User: The target is interleukin-36 receptor antagonist protein-like isoform X1, from Passeriformes.

Target sequence: MVPPEAEGFALCPAPALQTKVFQYRLWDVNQRSLYLRDGHLVAGHLQGANAALEEKVFWVPNRAFEPARLPVILGIQHGSRCLSAQSGPGGQPRLSLQDVDIRELPRAGDSAAAFTFFRSYRDGLWRFESAAHPGWFLCTSPRGHQPLALCRHRDVTSNLLDFYFQLC

Starting minibinder: GINFKFSENELDLIEHFAPFLKAMFTEEELIKIMKDPKQKEKVFDMMKTVGFSDELIEKLRKIAQ

Folding the sequences together gives this model.
Amino acid sequence: MVPPEAEGFALCPAPALQTKVFQYRLWDVNQRSLYLRDGHLVAGHLQGANAALEEKVFWVPNRAFEPARLPVILGIQHGSRCLSAQSGPGGQPRLSLQDVDIRELPRAGDSAAAFTFFRSYRDGLWRFESAAHPGWFLCTSPRGHQPLALCRHRDVTSNLLDFYFQLC
Amino acid sequence: GINFKFSENELDLIEHFAPFLKAMFTEEELIKIMKDPKQKEKVFDMMKTVGFSDELIEKLRKIAQ
């Protein structure tokens, strides 16, 4: 049985792509920027000379996922290290950084789900939902200098799910 | 000609959405999508899902004619 065409776009087979990598700033609603500490992205206020520590966020689309969900892969350091939502203890997802080239991940198709996030927009702010772990979003703590993490939508009492995400 | 005015949030959406479309689809795919009324409507449905208002979508429909 061929599924109905009405739900998606008619796309060509996955071609060999020259992938443009976009460079953006990502910061939370408390104006916390991301910087690298001990192998983790941490959200905090970067004052003075420490502003140079800010990691720009690089992204590419992932054609293996429904275009209407705005699927992207997110990385730092020109896309040489990418954010991944991995299974953790008790099935709780954990965010990690992995040394993989952002340009190679769209070719992996469904196996890149751990690296894929769906962008959603509301009133100038963006949320990033894990494709591999539906209902889990990138989040920051309201406390300073805490790691970027994955949180459920309902955990709103202590976590910030909204980000500014702007071309730079 | 008629000039359309866009709010700050509308411009923000357009500035994120257009580069994403250009990265998601090849130029040839975009041409085929925009020529097919059924596929073209899916783009506008996508915009609604992303957060484009009905008013903004209607402005963009007129520009895309």

All structures and binding outcomes here are computed predictions for each variant, not measurements.

Is Lys22Ile + Val50Pro in the binder bad news for binding?

Expert: Yes, predicted binding suffers badly. The binder's Val50, in a loop, rests against target Leu70, while its Lys22, in helix 1, has no lasting contact. The variant cannot be placed reliably on the target, and this step cannot separate the two changes. The starting design remains the template.

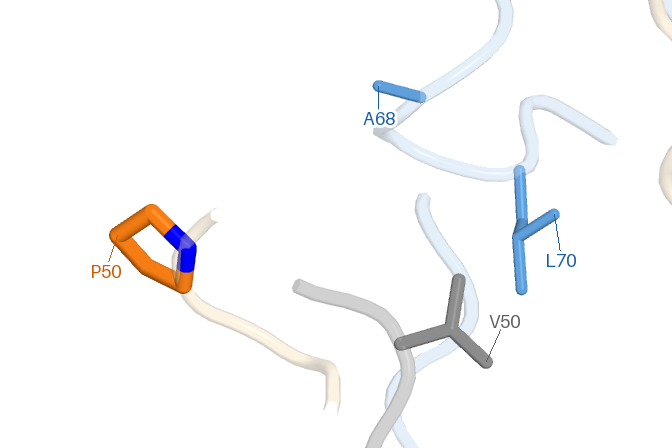
Val50Pro is overlaid on the earlier pose near target Ala68 and Leu70, with the old side chain gray, the new one orange and target residues blue. Only one of the repeated predictions is pictured each time, with dashes for its possible hydrogen bonds; the description keeps to bonds found in a majority of the models.

User: What is the predicted effect of His16Gln?

Expert: Neutral. His16, in binder helix 1, lies against target Tyr24 and Trp126 and hydrogen-bonds to the backbone of Phe165. Glutamine keeps only the Trp126 contact, yet seems an adequate substitute, perhaps because its reach and polarity are similar. The template keeps histidine.

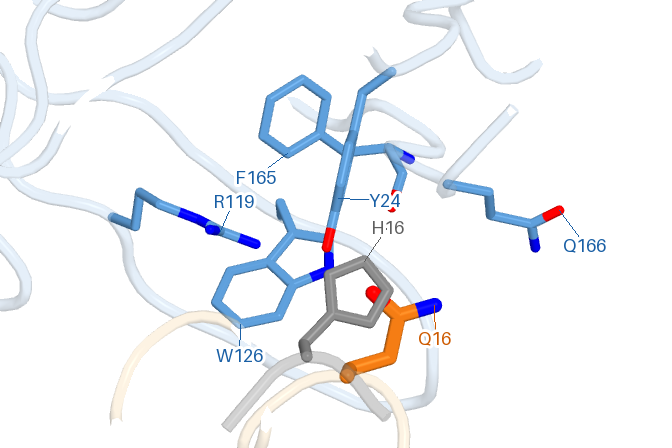
His16Gln is shown with target Tyr24, Trp126 and Phe165.

User: Does Glu41Gln + Val50Pro give a stronger binder, a weaker binder or no change?

Expert: A much weaker binder, by prediction. Glu41, in binder helix 3, has no steady partner to lose, whereas proline again replaces the valine that meets target Leu70. No dependable complex emerges, and neither change is kept.

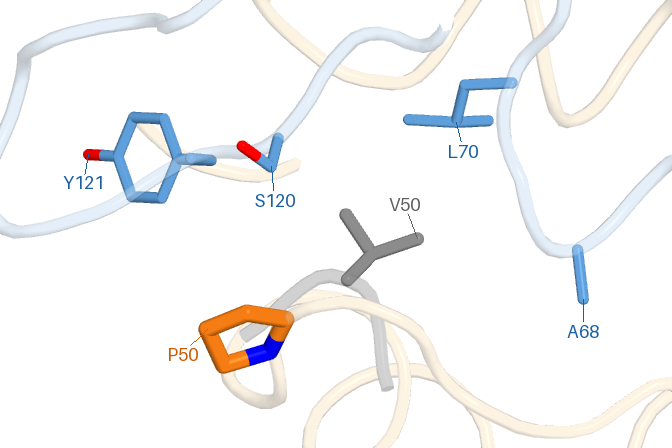
Val50Pro is overlaid on the earlier pose beside target Ala68, Leu70, Ser120 and Tyr121.

User: True or false: Val50Pro alone weakens binding.

Expert: True, predicted binding falls sharply, again without a trustworthy pose. This change is enough to account for both earlier losses. Proline restricts the backbone and lacks an amide hydrogen, which in this template may disturb the loop facing target Leu70. Valine stays.

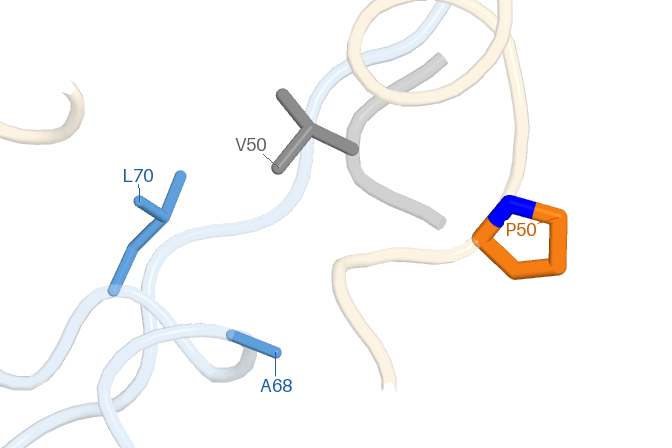
Val50Pro is superimposed on the earlier pose next to target Ala68 and Leu70.

User: Characterise the binding outcome of His16Ser.

Expert: Predicted binding is impaired, and the binder's placement becomes uncertain. Serine is probably too short to reach target Trp126 as histidine and glutamine do. The template is unchanged.

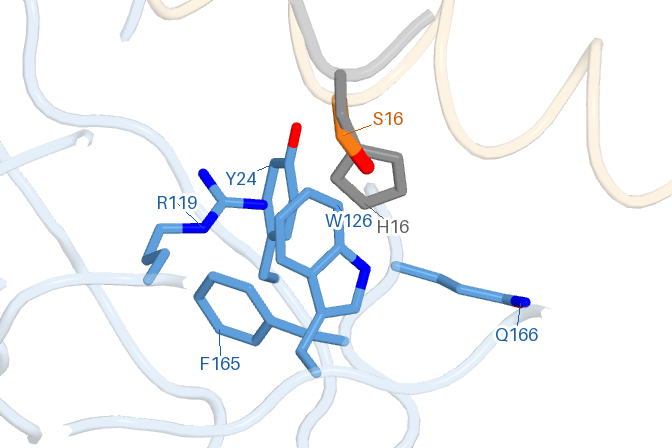
His16Ser appears among target Tyr24, Arg119, Trp126 and Phe165.

User: Is Ala23Phe + Met46Ser bad news?

Expert: Yes, modelled binding suffers, so the pair is dropped. The binder's Ala23, in helix 1, fits against target Phe22 and Pro61, and its Met46, in helix 3, covers target Phe9, Pro67 and Ala68. Phenylalanine may crowd the first patch and serine may leave the second bare, but there is no reliable pose to tell.

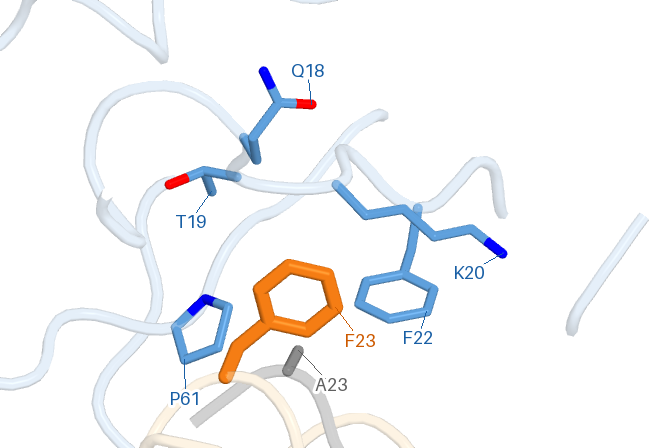
Ala23Phe is drawn with target Lys20, Phe22 and Pro61.

User: What does Val50Ala do to predicted binding?

Expert: Neutral. Alanine still touches target Leu70, so valine's extra bulk appears dispensable. Elsewhere, binder Met24 trades a contact with target Asn62 for a hydrogen bond from its own backbone to target Arg63. The template retains valine.

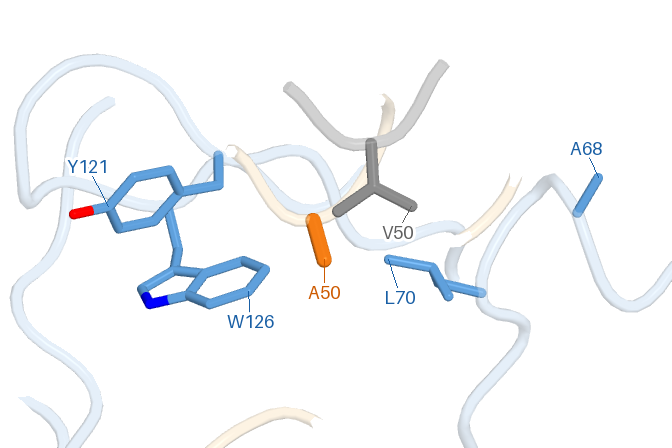
Val50Ala is shown with target Ala68, Leu70, Tyr121 and Trp126.

User: Sort Gln39Leu + Arg61Lys: stronger, weaker or no change?

Expert: No real change is predicted. Leucine cannot make the hydrogen bond that Gln39, in binder helix 3, offers the backbone of target Ala10, suggesting that this bond matters little. Binder position 61, in helix 4, has no steady contact either way. Neither change is adopted.

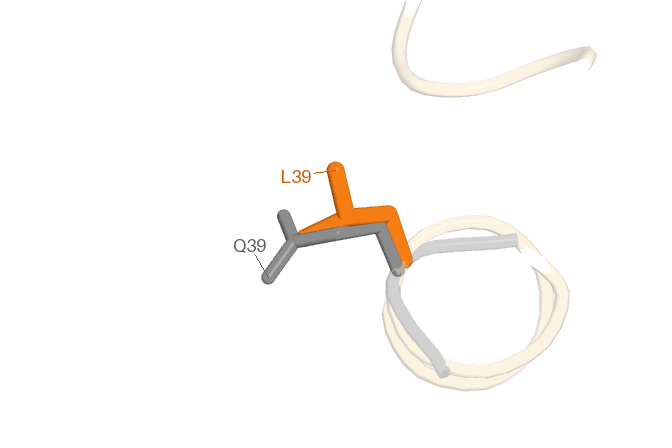
Gln39Leu is shown with the old binder overlaid on the new pose and no target residue near enough to draw.

User: True or false: Pro19Ile + Val50Pro makes a weaker binder.

Expert: False, predicted binding becomes far stronger, and both changes enter the template. In binder helix 1, Pro19 touches only target Phe22, while isoleucine also reaches Trp59. A larger hydrophobic side chain suits these aromatic rings, and removing proline may steady the helix. Binder Pro50 keeps the contact with target Leu70 and adds a backbone-to-backbone hydrogen bond with Tyr121.

Elsewhere, the binder's Asp12 gains a hydrogen bond to target Gln166, its Leu13 meets target Trp126, and its Ala23 backbone bonds to target Arg63, though its Glu29 loses a salt bridge to that arginine. Val50Pro is harmful alone, so its effect depends on context. Pro19Ile is not tested alone and cannot take sole credit.

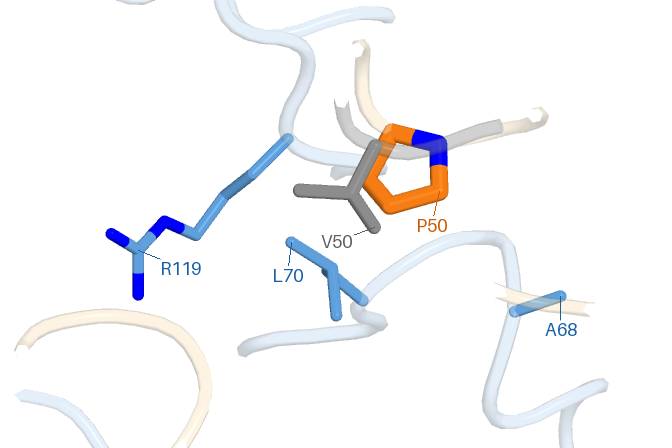
Val50Pro is shown beside target Ala68, Leu70 and Arg119.

User: How would you characterise Asp12Ser + Met46Val?

Expert: Severely impaired binding is predicted, with no credible pose. In the template, Asp12 hydrogen-bonds to target Gln166, and Met46 lies against target Pro67 and Ala68. Both replacements are shorter and may fail to reach, though either could be responsible. Both are discarded.

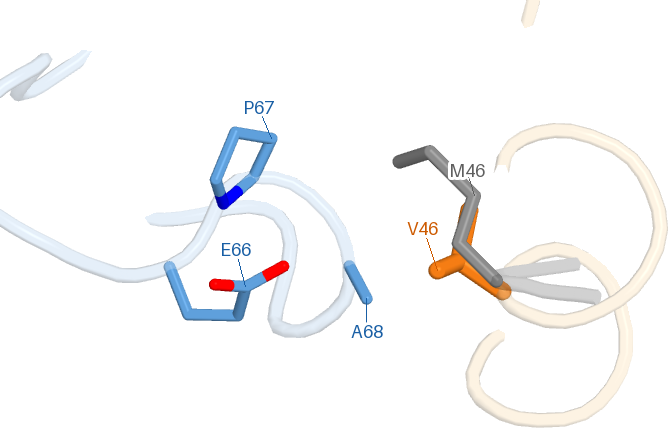
Met46Val appears with target Glu66, Pro67 and Ala68.

User: Does Ile19Glu + Gly51Pro spell trouble for binding?

Expert: Yes, predicted binding drops, and the binder sits differently. Its Glu19 touches target Lys20 and Phe22 but loses Trp59, plausibly because a charge suits that aromatic patch poorly. Binder loop residue 51 goes from grazing target Tyr121 to grazing target Tyr24 and Leu167, and its stiffening may contribute. The template stands.

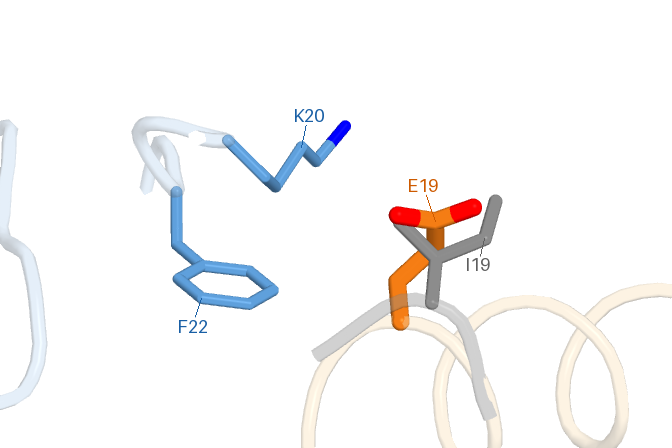
Ile19Glu is shown near target Lys20 and Phe22, with the old binder overlaid on the new pose.

User: A verdict on the predicted effect of His16Asn + Pro50Ile?

Expert: Negative, and strongly so. Binder Asn16 still touches target Trp126 and forms hydrogen bonds to Tyr24 and Arg119, but loses the one to the Phe165 backbone. Binder Ile50 still meets target Leu70 but lacks the backbone bond with Tyr121. The binder's Asp12 and Phe17 also lose target Gln166 and Leu70, respectively. The new bonds apparently cannot compensate, and neither change is kept.

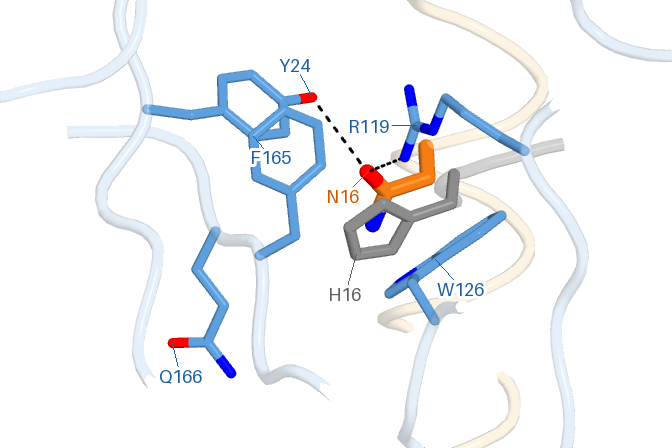
His16Asn is drawn with target Tyr24, Arg119, Trp126 and Phe165.

User: Which bin fits Glu10Asp: stronger, weaker or no change?

Expert: Stronger, by prediction, so Asp10 joins the template. This side chain in binder helix 1 becomes shorter and keeps its charge. Neither version steadily touches the target, so the contacts do not explain the gain.

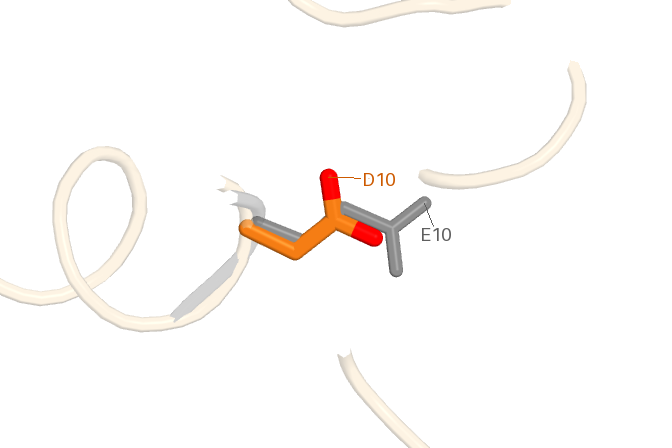
Glu10Asp is shown with no target residue close enough to draw.

User: True or false: Phe20Ser + Gly51Pro weakens binding.

Expert: True, binding is expected to be far weaker, and no convincing pose remains. Phe20, in binder helix 1, nestles among target Trp59, Pro61, Leu70, Pro71 and Val72. Small, polar serine would leave that hydrophobic pocket largely empty. Proline replacing the binder's flexible Gly51, near target Tyr121, may share the blame. The template takes neither.

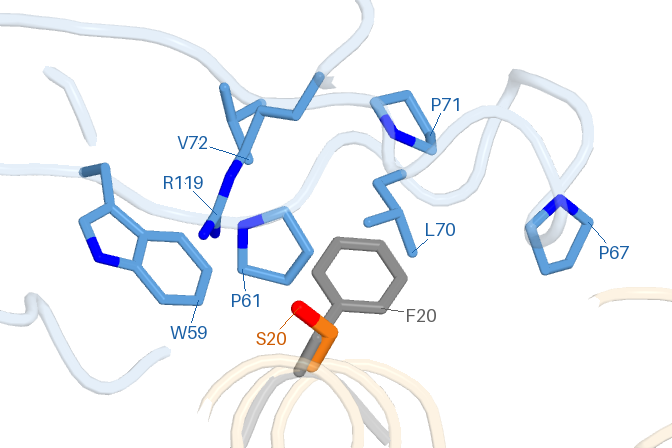
Phe20Ser is overlaid on the earlier pose among target Trp59, Pro61, Leu70, Pro71 and Val72.

User: Describe the outcome of Thr26Tyr + Gly51Ile.

Expert: Computed binding is greatly impaired, with the placement uncertain, so both are rejected. These binder loop residues only brush the target, Thr26 at Leu17 and Gly51 at Tyr121, so lost contacts explain little. The loops may not accommodate the bulk, or position 51 may need glycine's backbone freedom.

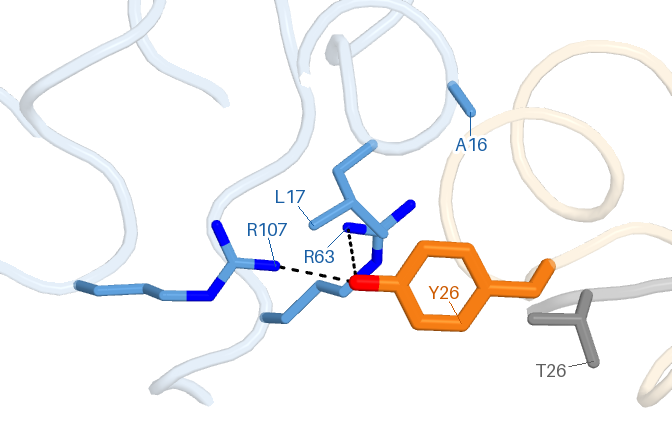
Thr26Tyr appears with target Ala16, Leu17, Arg63 and Arg107.

User: Is Met24Tyr + Glu27Asp bad news for binding?

Expert: No, good news: predicted binding rises, and the template takes both. At the end of binder helix 1, tyrosine keeps methionine's side-chain contacts with target Pro61, Arg63 and Pro67 and adds a hydrogen bond to the Phe65 backbone. A ring tipped with a hydroxyl can serve both roles.

The binder's Phe25 and Glu29 gain contacts with target Leu11 and Cys12, respectively, while backbone bonds from binder positions 23 and 24 to target Arg63 disappear. Binder residue 27, in helix 2, has no steady contact before or after, so tyrosine is the likelier cause, though it is not isolated.

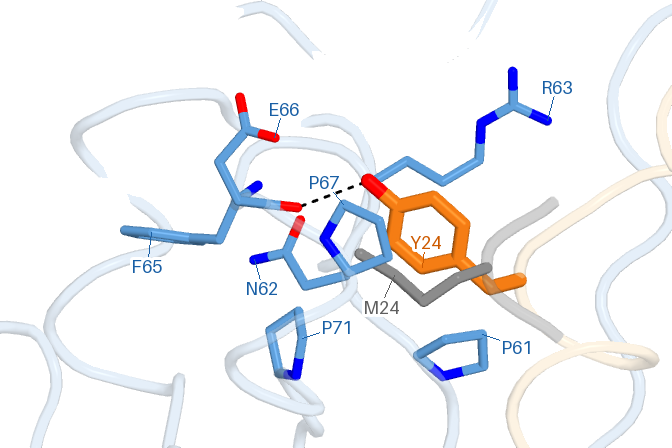
Met24Tyr is shown with target Pro61, Arg63, Phe65 and Pro67.

User: How does Ala23Ser + Glu28Lys affect predicted binding?

Expert: Negatively, by a wide margin and without a dependable pose. Binder Ala23 sits against target Phe22, Trp59 and Pro61, where a hydroxyl may be costly to bury. Binder Glu28, in helix 2, only skims target Cys12, but reversing its charge could also matter. Neither is carried forward.

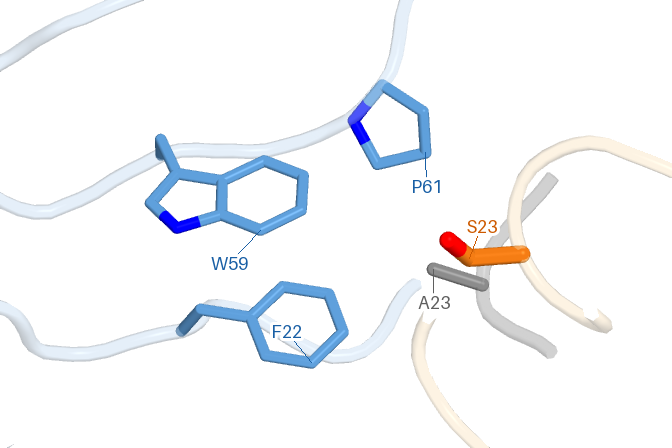
Ala23Ser is drawn beside target Phe22, Trp59 and Pro61.

User: Stronger, weaker or no change for Ala23Gly + Ile33Leu?

Expert: Much weaker in the prediction, with a shifted pose. Lacking its methyl group, binder residue 23 loses target Phe22 and Trp59 and merely grazes Pro61 and Arg63. In binder helix 2, Leu33 loses isoleucine's contact with target Phe9, and binder Phe25 lets go of target Phe9 and Leu11. Either change might loosen the hydrophobic fit. The template stays as it is.

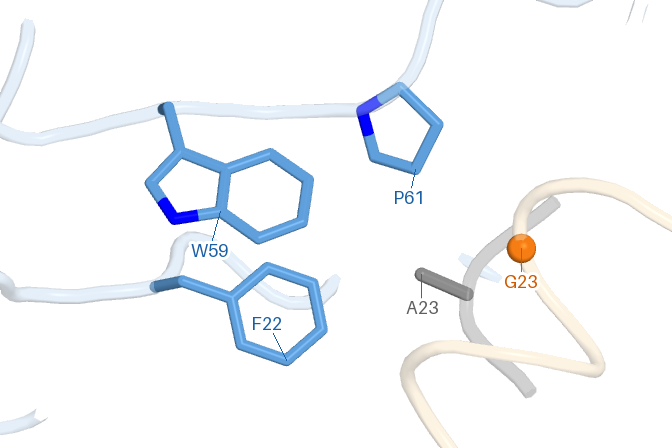
Ala23Gly appears with target Phe22, Trp59 and Pro61.

User: True or false: His16Tyr makes a weaker binder.

Expert: True, predicted binding is far weaker and the binder cannot be placed with confidence, so histidine stays. Tyrosine may be too large for the space by target Tyr24, Trp126 and Phe165. With glutamine tolerated and serine harmful in the starting design, the site seems to prefer a medium-sized polar residue.

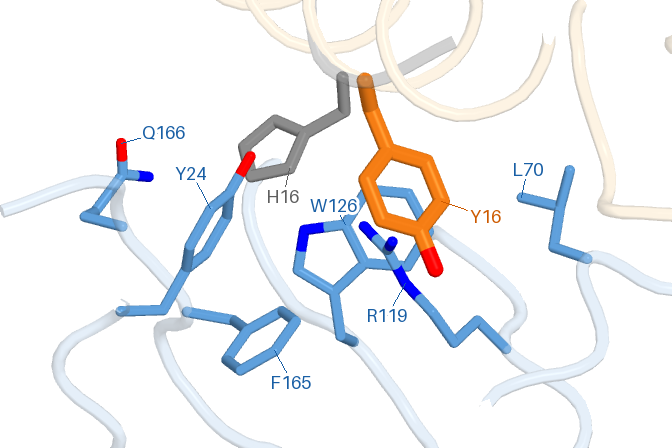
His16Tyr is overlaid on the earlier pose among target Tyr24, Arg119, Trp126 and Phe165.

User: Which design is best overall, and what does this target want from a binder?

Expert: The best carries Glu10Asp + Pro19Ile + Met24Tyr + Glu27Asp + Val50Pro. It is predicted to bind far better than the start, with a confidently modelled interface.

Final sequence: GINFKFSENDLDLIEHFAIFLKAYFTDEELIKIMKDPKQKEKVFDMMKTPGFSDELIEKLRKIAQ

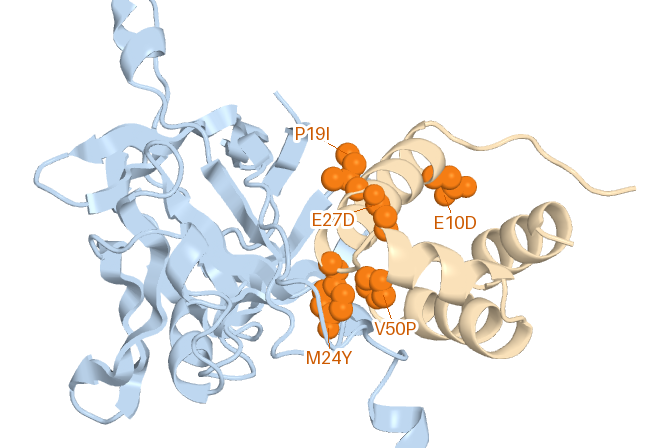
The whole final complex shows the target in pale blue and the binder in pale orange, with side chains that differ from the start as orange spheres.

The predictions favor a binder whose helix 1 presents a hydrophobic face: Phe20 in the target pocket around Trp59, Pro61 and Leu70, with Ile19 and a small Ala23 against target Phe22 and Trp59. On either side, they favor residues that combine packing with a hydrogen bond to the target's backbone, namely binder His16 to Phe165 and binder Tyr24 to Phe65.

Around this core, the binder's nonpolar Phe25, Ile33, Val43 and Met46 gather on target Phe9. Its acidic Asp12 bonds to target Tyr121 and Gln166, and its Glu29 pairs with target Arg63. Binder Pro50 fits against target Leu70 but is favored only alongside Ile19, and binder Asp10 helps for no visible reason.

The predictions disfavor very small or bulky residues at binder position 16. Less certainly, since these changes come in pairs, they also argue against a charge at 19, a small polar residue at 20, shorter side chains at 12 and 46, and replacing the binder's Ala23 or Gly51.